The binder covered a mostly helical surface of a DUF4145 domain-containing protein, where nonpolar side chains lay between patches of charged ones. All structures and binding effects described here were predicted, and none was measured.

Target sequence: MIGLPTDALPYVRGIQLVISGYSGYTKDKRRETDLAVRHEIIRAAGRAQVHLENVHDQSYRDGNLDITRSCKQAMEEIDQFRNELDKAETGHDHPFFSTHKSISKSDLKKLIKHDHDVIEMVTKSVNIANSCEHAHSGGSDKVDVIKYARQCQQMITSCRGFFNARSSILKGMKRT

Starting binder sequence: SEKLFEKAYELFAKLVDAFEDDEEKLEELIELVKNFPSDDPEEFFKKLKKKLKGGSKKAQKLAQEFFEVFMKIINQQ

The predicted pose of the binder on its target:
């Protein structure tokens, strides 16, 4: 039985999504490819949130409000990220997704590199959230648990910034 | 595993360039990777070699390196 982690976007699936961009963005599957990438990022962010929820609930029960607050702040950042991914600024009305015009190889590589970088960042955030839960369950000092929660929040903030830059990449593709 | 993810991406980007004149084989290779996991890794490798026949030596080497990294990711996760 292959022991892929259940709490992260597996790097295997991440590679499969990224490489399908070389076919999907150059054909009639541009919208499908975009939605598949967004959906997987949302799913991964949800897994990070579950790890933080477990720590949040346990620390609240134990009366450790510093850990509780740090997890809540990271969970709120994740909620905002997932909401931004659900919003369709680049939906059916964006010229790239509604046209069959060719895409330059340079523009294709930029879009796929961007997808790769966002997937990598969200996968890192899931692993950090998992480390937060492992540290807490293992009885680590609260300073270490809080550090993991804060690192997860910071990585999600970076994911949000990277994903928001995607619209600029798509705007550059209007003039094939 | 993070470094392997970056390496797999870099190798595949080079592979796309190496298959510039044979997009049908590139698409077949993409579909092969997308349909993983396979119950039989040896069967997967045989299909890979078959689809690489007729490609340049550079493309064959890059594809081999890519799948070696891909298998490392699978085995370490």
């Amino acid at each position: 039985m292959i022991g892929l982690p259940t709490d992260a976007l597996p790097y295997v699936r991440g590679i499969q999504l990224v490489i399908s961009g070389y076919s999907g963005y150059t054909k009639d599957k541009r919208r499908e490819t975009d939605l598949a990438v967004r959906h997987e990022i949302i799913r991964a962010a949800g897994r990070a949130q579950v790890h933080l929820e477990n720590v949040h609930d346990q620390s609240y029960r134990d009366g450790n409000l510093d850990i509780t607050r740090s997890c809540k702040q990271a969970m709120e950042e994740i909620d905002q990220f997932r909401n931004e991914l659900d919003k369709a600024e680049t939906g059916h009305d964006h010229p790239f997704f509604s046209t069959h015009k060719s895409i330059s190889k340079s523009d294709l590589k930029k879009l796929i590199k961007h997808d790769h970088d966002v997937i990598e960042m969200v996968t890192k955030s899931v692993n950090i959230a998992n480390s937060c839960e492992h540290a807490h369950s293992g009885g680590s000092d609260k300073v270490d648990v809080i550090k993991y929660a804060r690192q997860c929040q910071q990585m999600i903030t970076s994911c949000r910034g990277f994903f928001n830059a995607r619209s600029s990449i798509l705007k550059g593709m209007k003039r094939t | 595993s993070e470094k392997l993810f970056e390496k797999a991406y870099e190798l595949f980007a080079k592979l796309v360039d190496a298959f510039e004149d044979d997009e049908e084989k590139l698409e077949e290779l993409i579909e092969l990777v997308k349909n993983f996991p396979s119950d039989d890794p040896e069967e997967f490798f045989k299909k890979l070699k078959k689809k690489l026949k007729g490609g340049s030596k550079k493309a064959q080497k890059l594809a081999q390196e890519f799948f070696e990294v891909f298998m490392k990711i699978i085995n370490q996760q």

The binder's first helix lay across the target's Ile15, Ile19, Tyr22 and His116, with its second and fourth helices alongside. Below, mutated residues belong to the binder, and the partners they touch belong to the target.

The first design was E2M+A8M+F12Y. Glu2 had formed a salt bridge with Lys124, Ala8 had rested against Ile15, and Phe12 against Ile19 and Tyr22. By the model, this design was much less likely to bind. It had no reliable placement, so any crowding by the larger side chains remained conjecture.

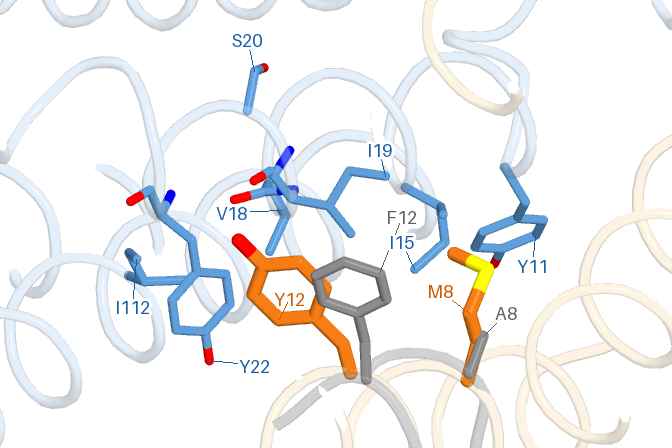
F12Y and A8M near target Ile15, Ile19 and Tyr22, with old side chains gray, new ones orange and target residues blue. These views use one predicted model apiece and draw its polar contacts as dashes; the text follows the consensus of the predictions, so the two can differ.

E2D+A8R+D17E again changed Glu2 and Ala8, along with Asp17, which had paired with Lys109. The modelled interaction got weaker. The binder moved, and Arg8 hydrogen-bonded to Gln154 and Ser158. A long, charged side chain may have been a poor fit against Ile15.

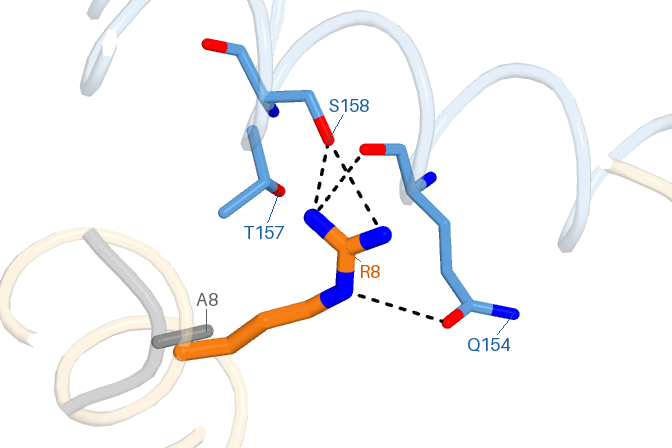
A8R with target Gln154, Thr157 and Ser158.

E20D+V33Q altered Glu20, the salt-bridge partner of Lys105, and Val33, which touched Ile19 and made a backbone hydrogen bond with Gln16. Binding became far less likely, by the model. No dependable complex emerged, though a shorter acid and a polar group beside Ile19 were both plausible liabilities.

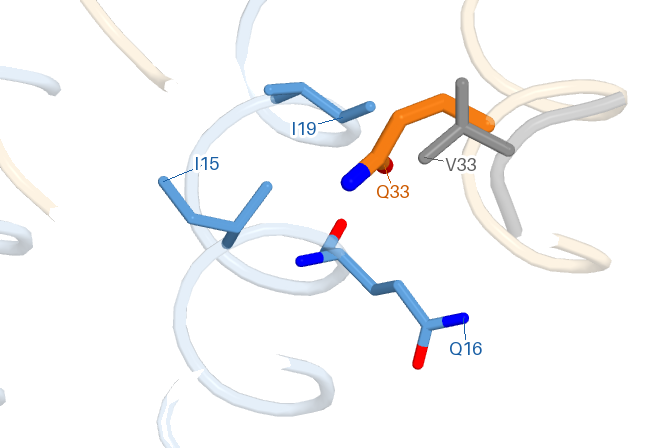
V33Q near target Ile15, Gln16 and Ile19.

In E6R+Y9F+E27F, Glu6 had sat near the like-charged Glu120, Tyr9 had contacted Val18, Ile112, Lys113 and His116, and Glu27 had paired with the target's Lys27. The modelled interaction got stronger, and this became the best design so far. Arg6 formed a salt bridge with Glu120, Phe9 kept the tyrosine's contacts, and Phe27 lay against Tyr22, Ser23 and Lys27. Charge matching and added packing probably helped, although their effects were not separated.

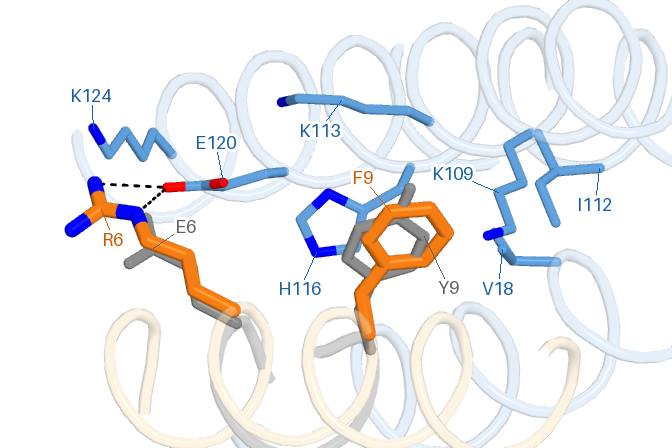
Y9F and E6R with target Ile112, His116, Glu120 and Lys124.

F12V+K34P+F70L+I74P was built on that design. Phe12 had touched Ile19, Tyr22 and Ile112, and Lys34 had grazed Gln16 and Ser20. Phe70 and Ile74 had met Val12, with Phe70 also reaching Ile15. The model made binding much less likely and found no convincing arrangement. Two aromatic rings were gone, and the prolines may have distorted their helices.

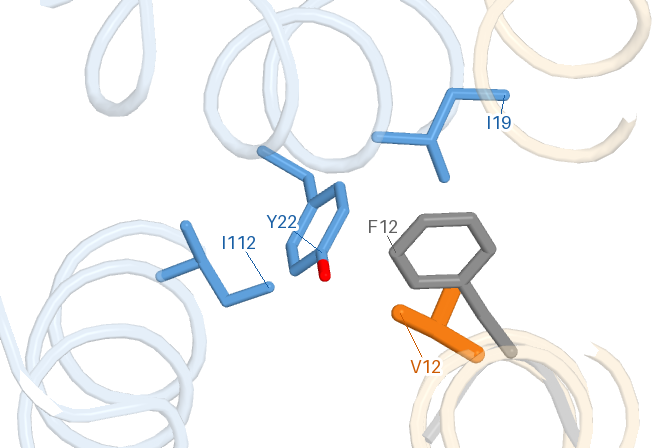
F12V near target Ile19, Tyr22 and Ile112.

R6M+F27Y replaced the arginine paired with Glu120 and the phenylalanine lying against Tyr22 and Ser23. The modelled interaction got far weaker, and the binder's position was uncertain. Methionine could not supply the salt bridge, but the tyrosine's added hydroxyl might also have mattered.

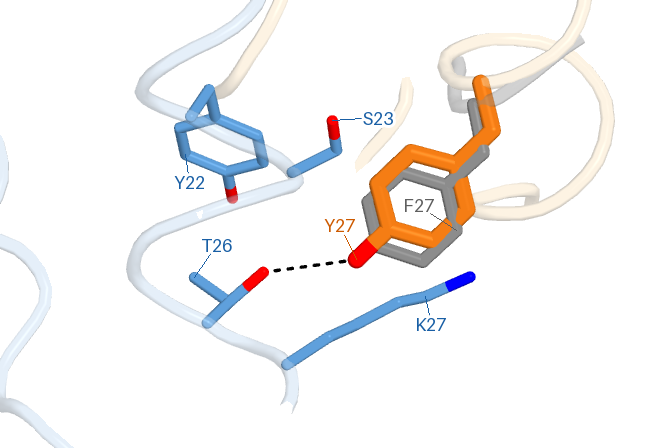
F27Y with target Tyr22, Ser23 and Lys27.

F12K+F66Y changed Phe12, set against Ile19, Tyr22 and Ile112, and Phe66, set against Ile15 and Ile19. This design was much less likely to bind, by the model, and had no clear binding position. Placing a charge and a hydroxyl on this nonpolar patch was probably costly.

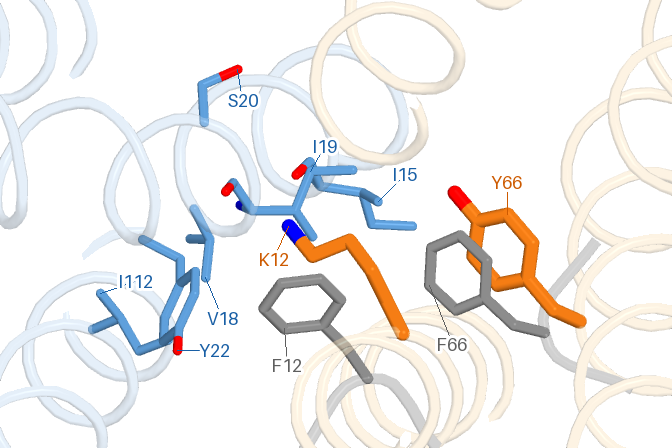
F12K and F66Y near target Ile15, Ile19 and Tyr22.

R6Q+F27Y returned to the residues contacting Glu120 and the Tyr22 region. The modelled interaction weakened sharply, with no trustworthy placement. Glutamine, like methionine, lacked the positive charge, but both had been combined with F27Y, leaving the cause unresolved.

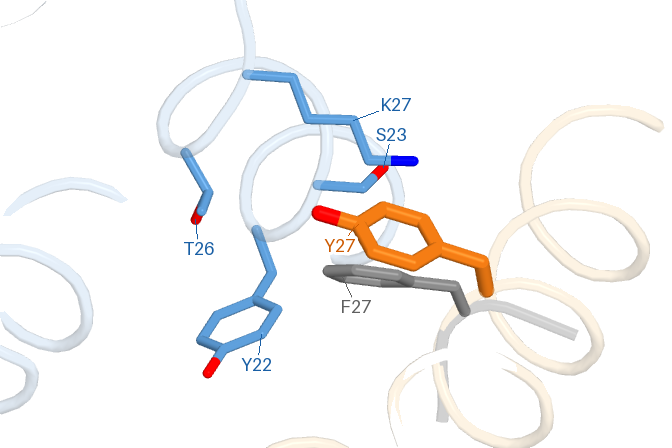
F27Y beside target Tyr22, Ser23, Thr26 and Lys27.

In F5M+Q77G, Phe5 had spanned Tyr11, Gly14, Ile15, His116, Ile119 and Glu120, while Gln77 had touched Pro5. By the model, binding became less likely. Met5 reached only Tyr11, Gly14 and Ile15, and Gly77 had no lasting contact. The ring appeared to bridge two target helices in a way methionine did not.

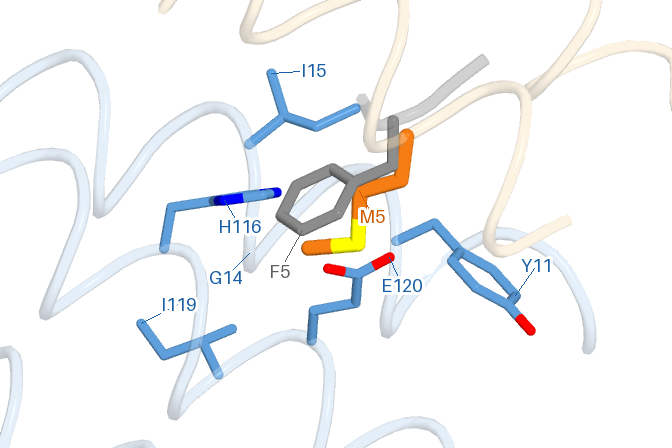
F5M with target Tyr11, Ile15, His116 and Ile119.

F5Y+R6Y+E23W changed that bridging ring, the arginine at Glu120, and Glu23, which had hydrogen-bonded to Tyr22. The modelled interaction got much weaker. The binder docked differently, with Tyr6 hydrogen-bonded to Glu40, Trp23 against Pro10, and Tyr5 only brushing Leu17 and Val18. The original site may not have accommodated the added bulk.

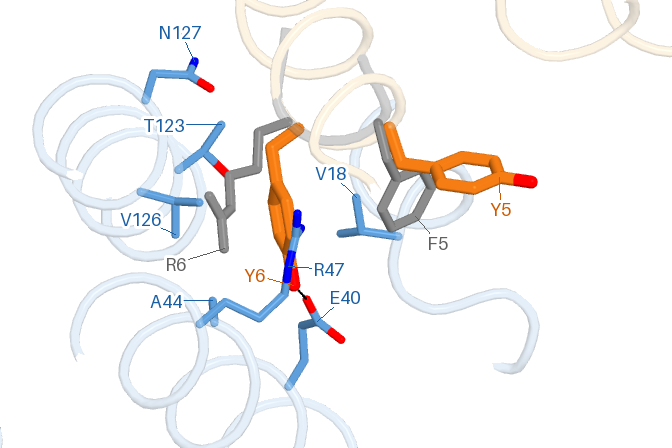
R6Y and F5Y with target Val18, Glu40, Ala44 and Thr123.

F5L+E23D+F36W+Q76L also altered Phe5 and Glu23. Phe36 had made a backbone hydrogen bond with Gln16, and Gln76 had no regular partner. The design was far less likely to bind, by the model. Leu5 touched only Tyr11 and Ile15, Asp23 switched to Lys105, and Trp36 kept the backbone bond. The shorter reach at position 5 and lost contacts with Tyr22 were likely contributors.

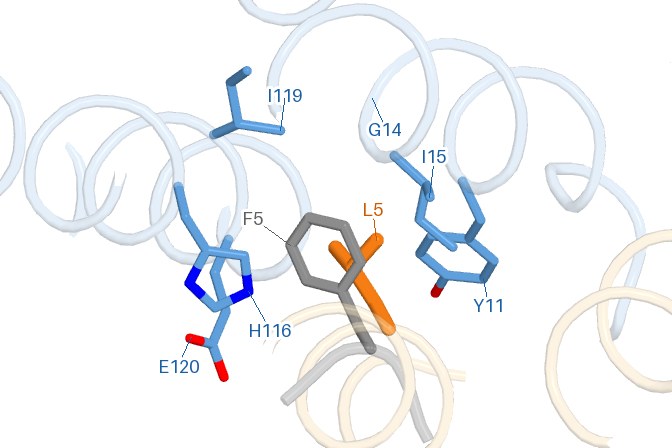
F5L with target Tyr11, Ile15 and His116.

In A13M+I74V, Ala13 had only skimmed Lys109, and Ile74 had rested on Val12. The modelled interaction got stronger, making this the best design so far. Met13 extended to Lys109 and Ile112, while Val74 stayed on Val12, which the binder's Ile73 now also touched. Methionine may have filled spare room, though neither mutation was tested alone.

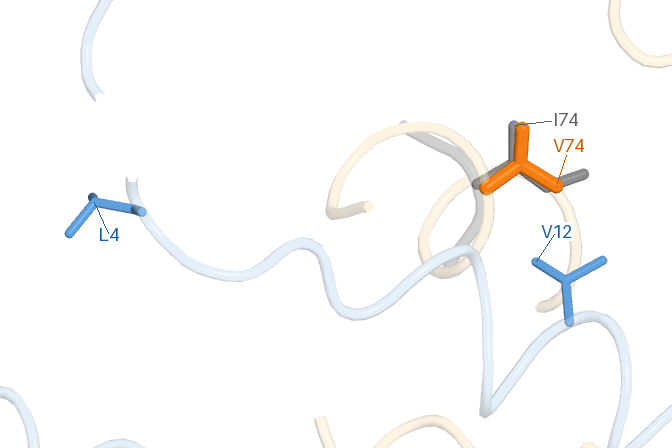
I74V with target Leu4 and Val12.

E2D+R6M+F70Y started from this new background. Glu2 had lightly touched Tyr11, Glu120 and Lys124, Arg6 had paired with Glu120, and Phe70 had covered Val12 and Ile15. Binding was much less likely, by the model. Asp2 and Tyr70 gained hydrogen bonds to Tyr11 and Gln16, respectively, and Met6 met His116. These apparently did not offset losing the salt bridge and packing on Val12.

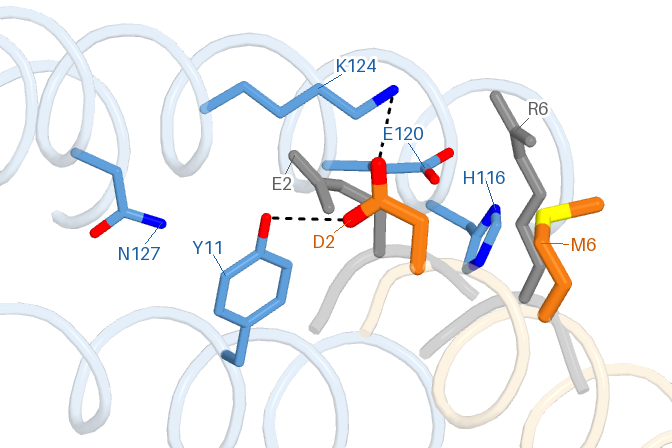
E2D and R6M with target Tyr11, His116, Glu120 and Lys124.

F5N+F27Y+I30S changed Phe5, between Tyr11 and His116, and Phe27 and Ile30, which both touched Tyr22. The modelled interaction got far weaker. Asn5 hydrogen-bonded to His116 but packed only on Tyr11 and Ile15, and neither Tyr27 nor Ser30 retained Tyr22. Reduced nonpolar coverage was the likely cost.

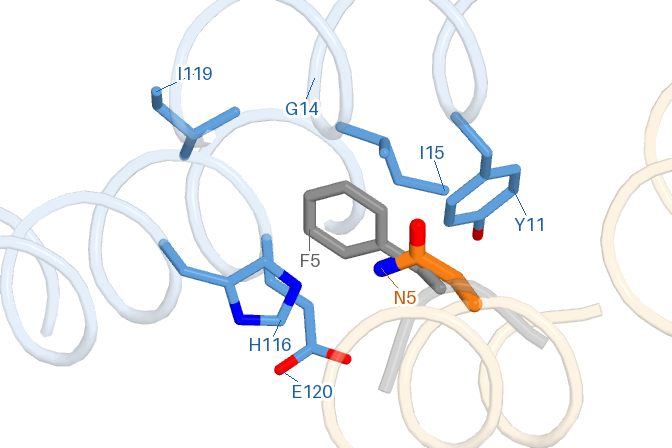
F5N with target Tyr11, Ile15 and His116.

In S1I+F9E, Ser1 had just reached Tyr11, and Phe9 had contacted Val18, Ile112, Lys113 and His116. The model rated this design less likely to bind. Ile1 settled against the target's Ala8 and Tyr11, but Glu9 kept only His116. Losing the ring's broad contact probably outweighed the gain at the terminus.

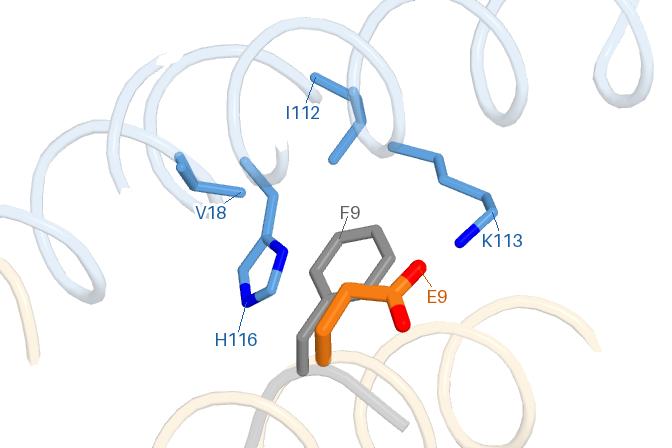
F9E with target Val18, Ile112, Lys113 and His116.

F9Y+F36Y+K51A+I73L revisited the ring facing Ile112 and His116. Phe36 had by then only grazed Gln16, Lys51 had no stable partner, and Ile73 had touched Tyr11 and Val12. The modelled interaction got stronger, and this became the best design so far. Tyr9 kept all its predecessor's partners except Val18, Tyr36 made a backbone hydrogen bond with Gln16, and Leu73 made only light contact. The binder's Phe66 regained Ile19, but these small shifts did not clearly explain the improvement.

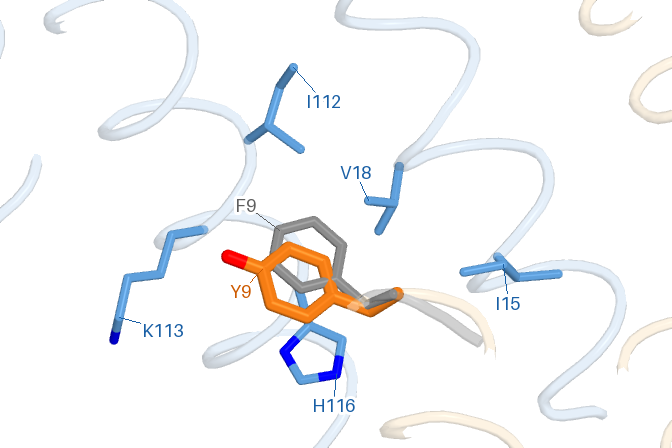
F9Y with target Ile112, Lys113 and His116.

Y9I+M13D replaced Tyr9, which lay on Ile112, Lys113 and His116, and Met13, which lay on Lys109. By the model, the design was much less likely to bind. The binder relocated, placing Ile9 against Asn164 and Asp13 against Ser168 and Lys171. The smaller side chains presumably no longer held the original site.

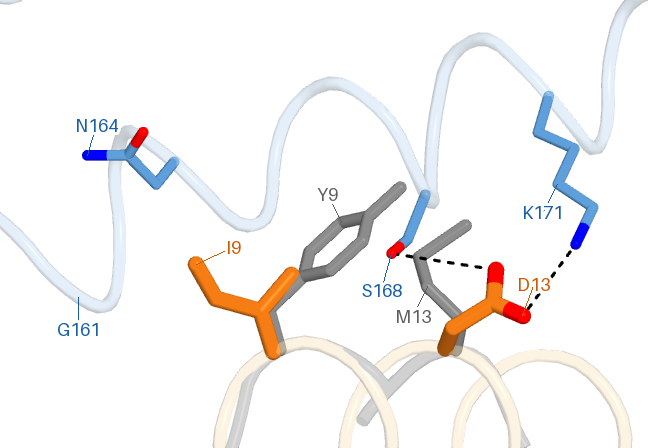
Y9I and M13D with target Asn164, Ser168 and Lys171.

The best design overall therefore carried E6R+A13M+E27F+F36Y+K51A+I73L+I74V, with position 9 back at its original tyrosine. Its modelled interaction was far stronger than the starting binder's, and its interface was predicted with confidence.

Final binder sequence: SEKLFRKAYELFMKLVDAFEDDEEKLFELIELVKNYPSDDPEEFFKKLKKALKGGSKKAQKLAQEFFEVFMKLVNQQ

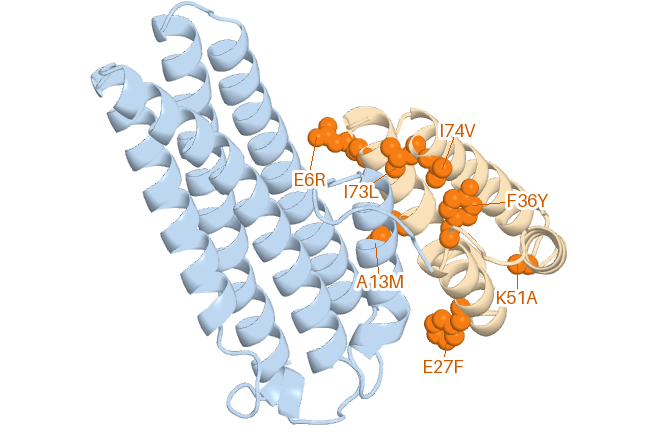
The final complex, with the target pale blue, the binder pale orange and side chains that differ from the start as orange spheres.

The predictions favored an aromatic core on the binder's first helix: Phe5 bridging the target's Tyr11 and His116, tyrosine or phenylalanine at position 9 against Ile112 and His116, and Phe12 on Ile19 and Tyr22. Around it, they favored nonpolar side chains, with Met13 against Lys109, Phe27 and Ile30 against Tyr22, and Phe66, Phe70 and Val74 over the patch formed by Val12, Ile15 and Ile19. At the edges, Arg6 complemented Glu120, while Glu2, Asp17 and Glu20 paired with Lys124, Lys109 and Lys105, respectively.

The predictions disfavored replacing Phe5, Phe12 or Arg6, enlarging Ala8, losing the ring at position 9, putting tyrosine at position 27, and adding polar groups against the nonpolar patch. Because every design combined mutations, these preferences remained inferences from recurring patterns.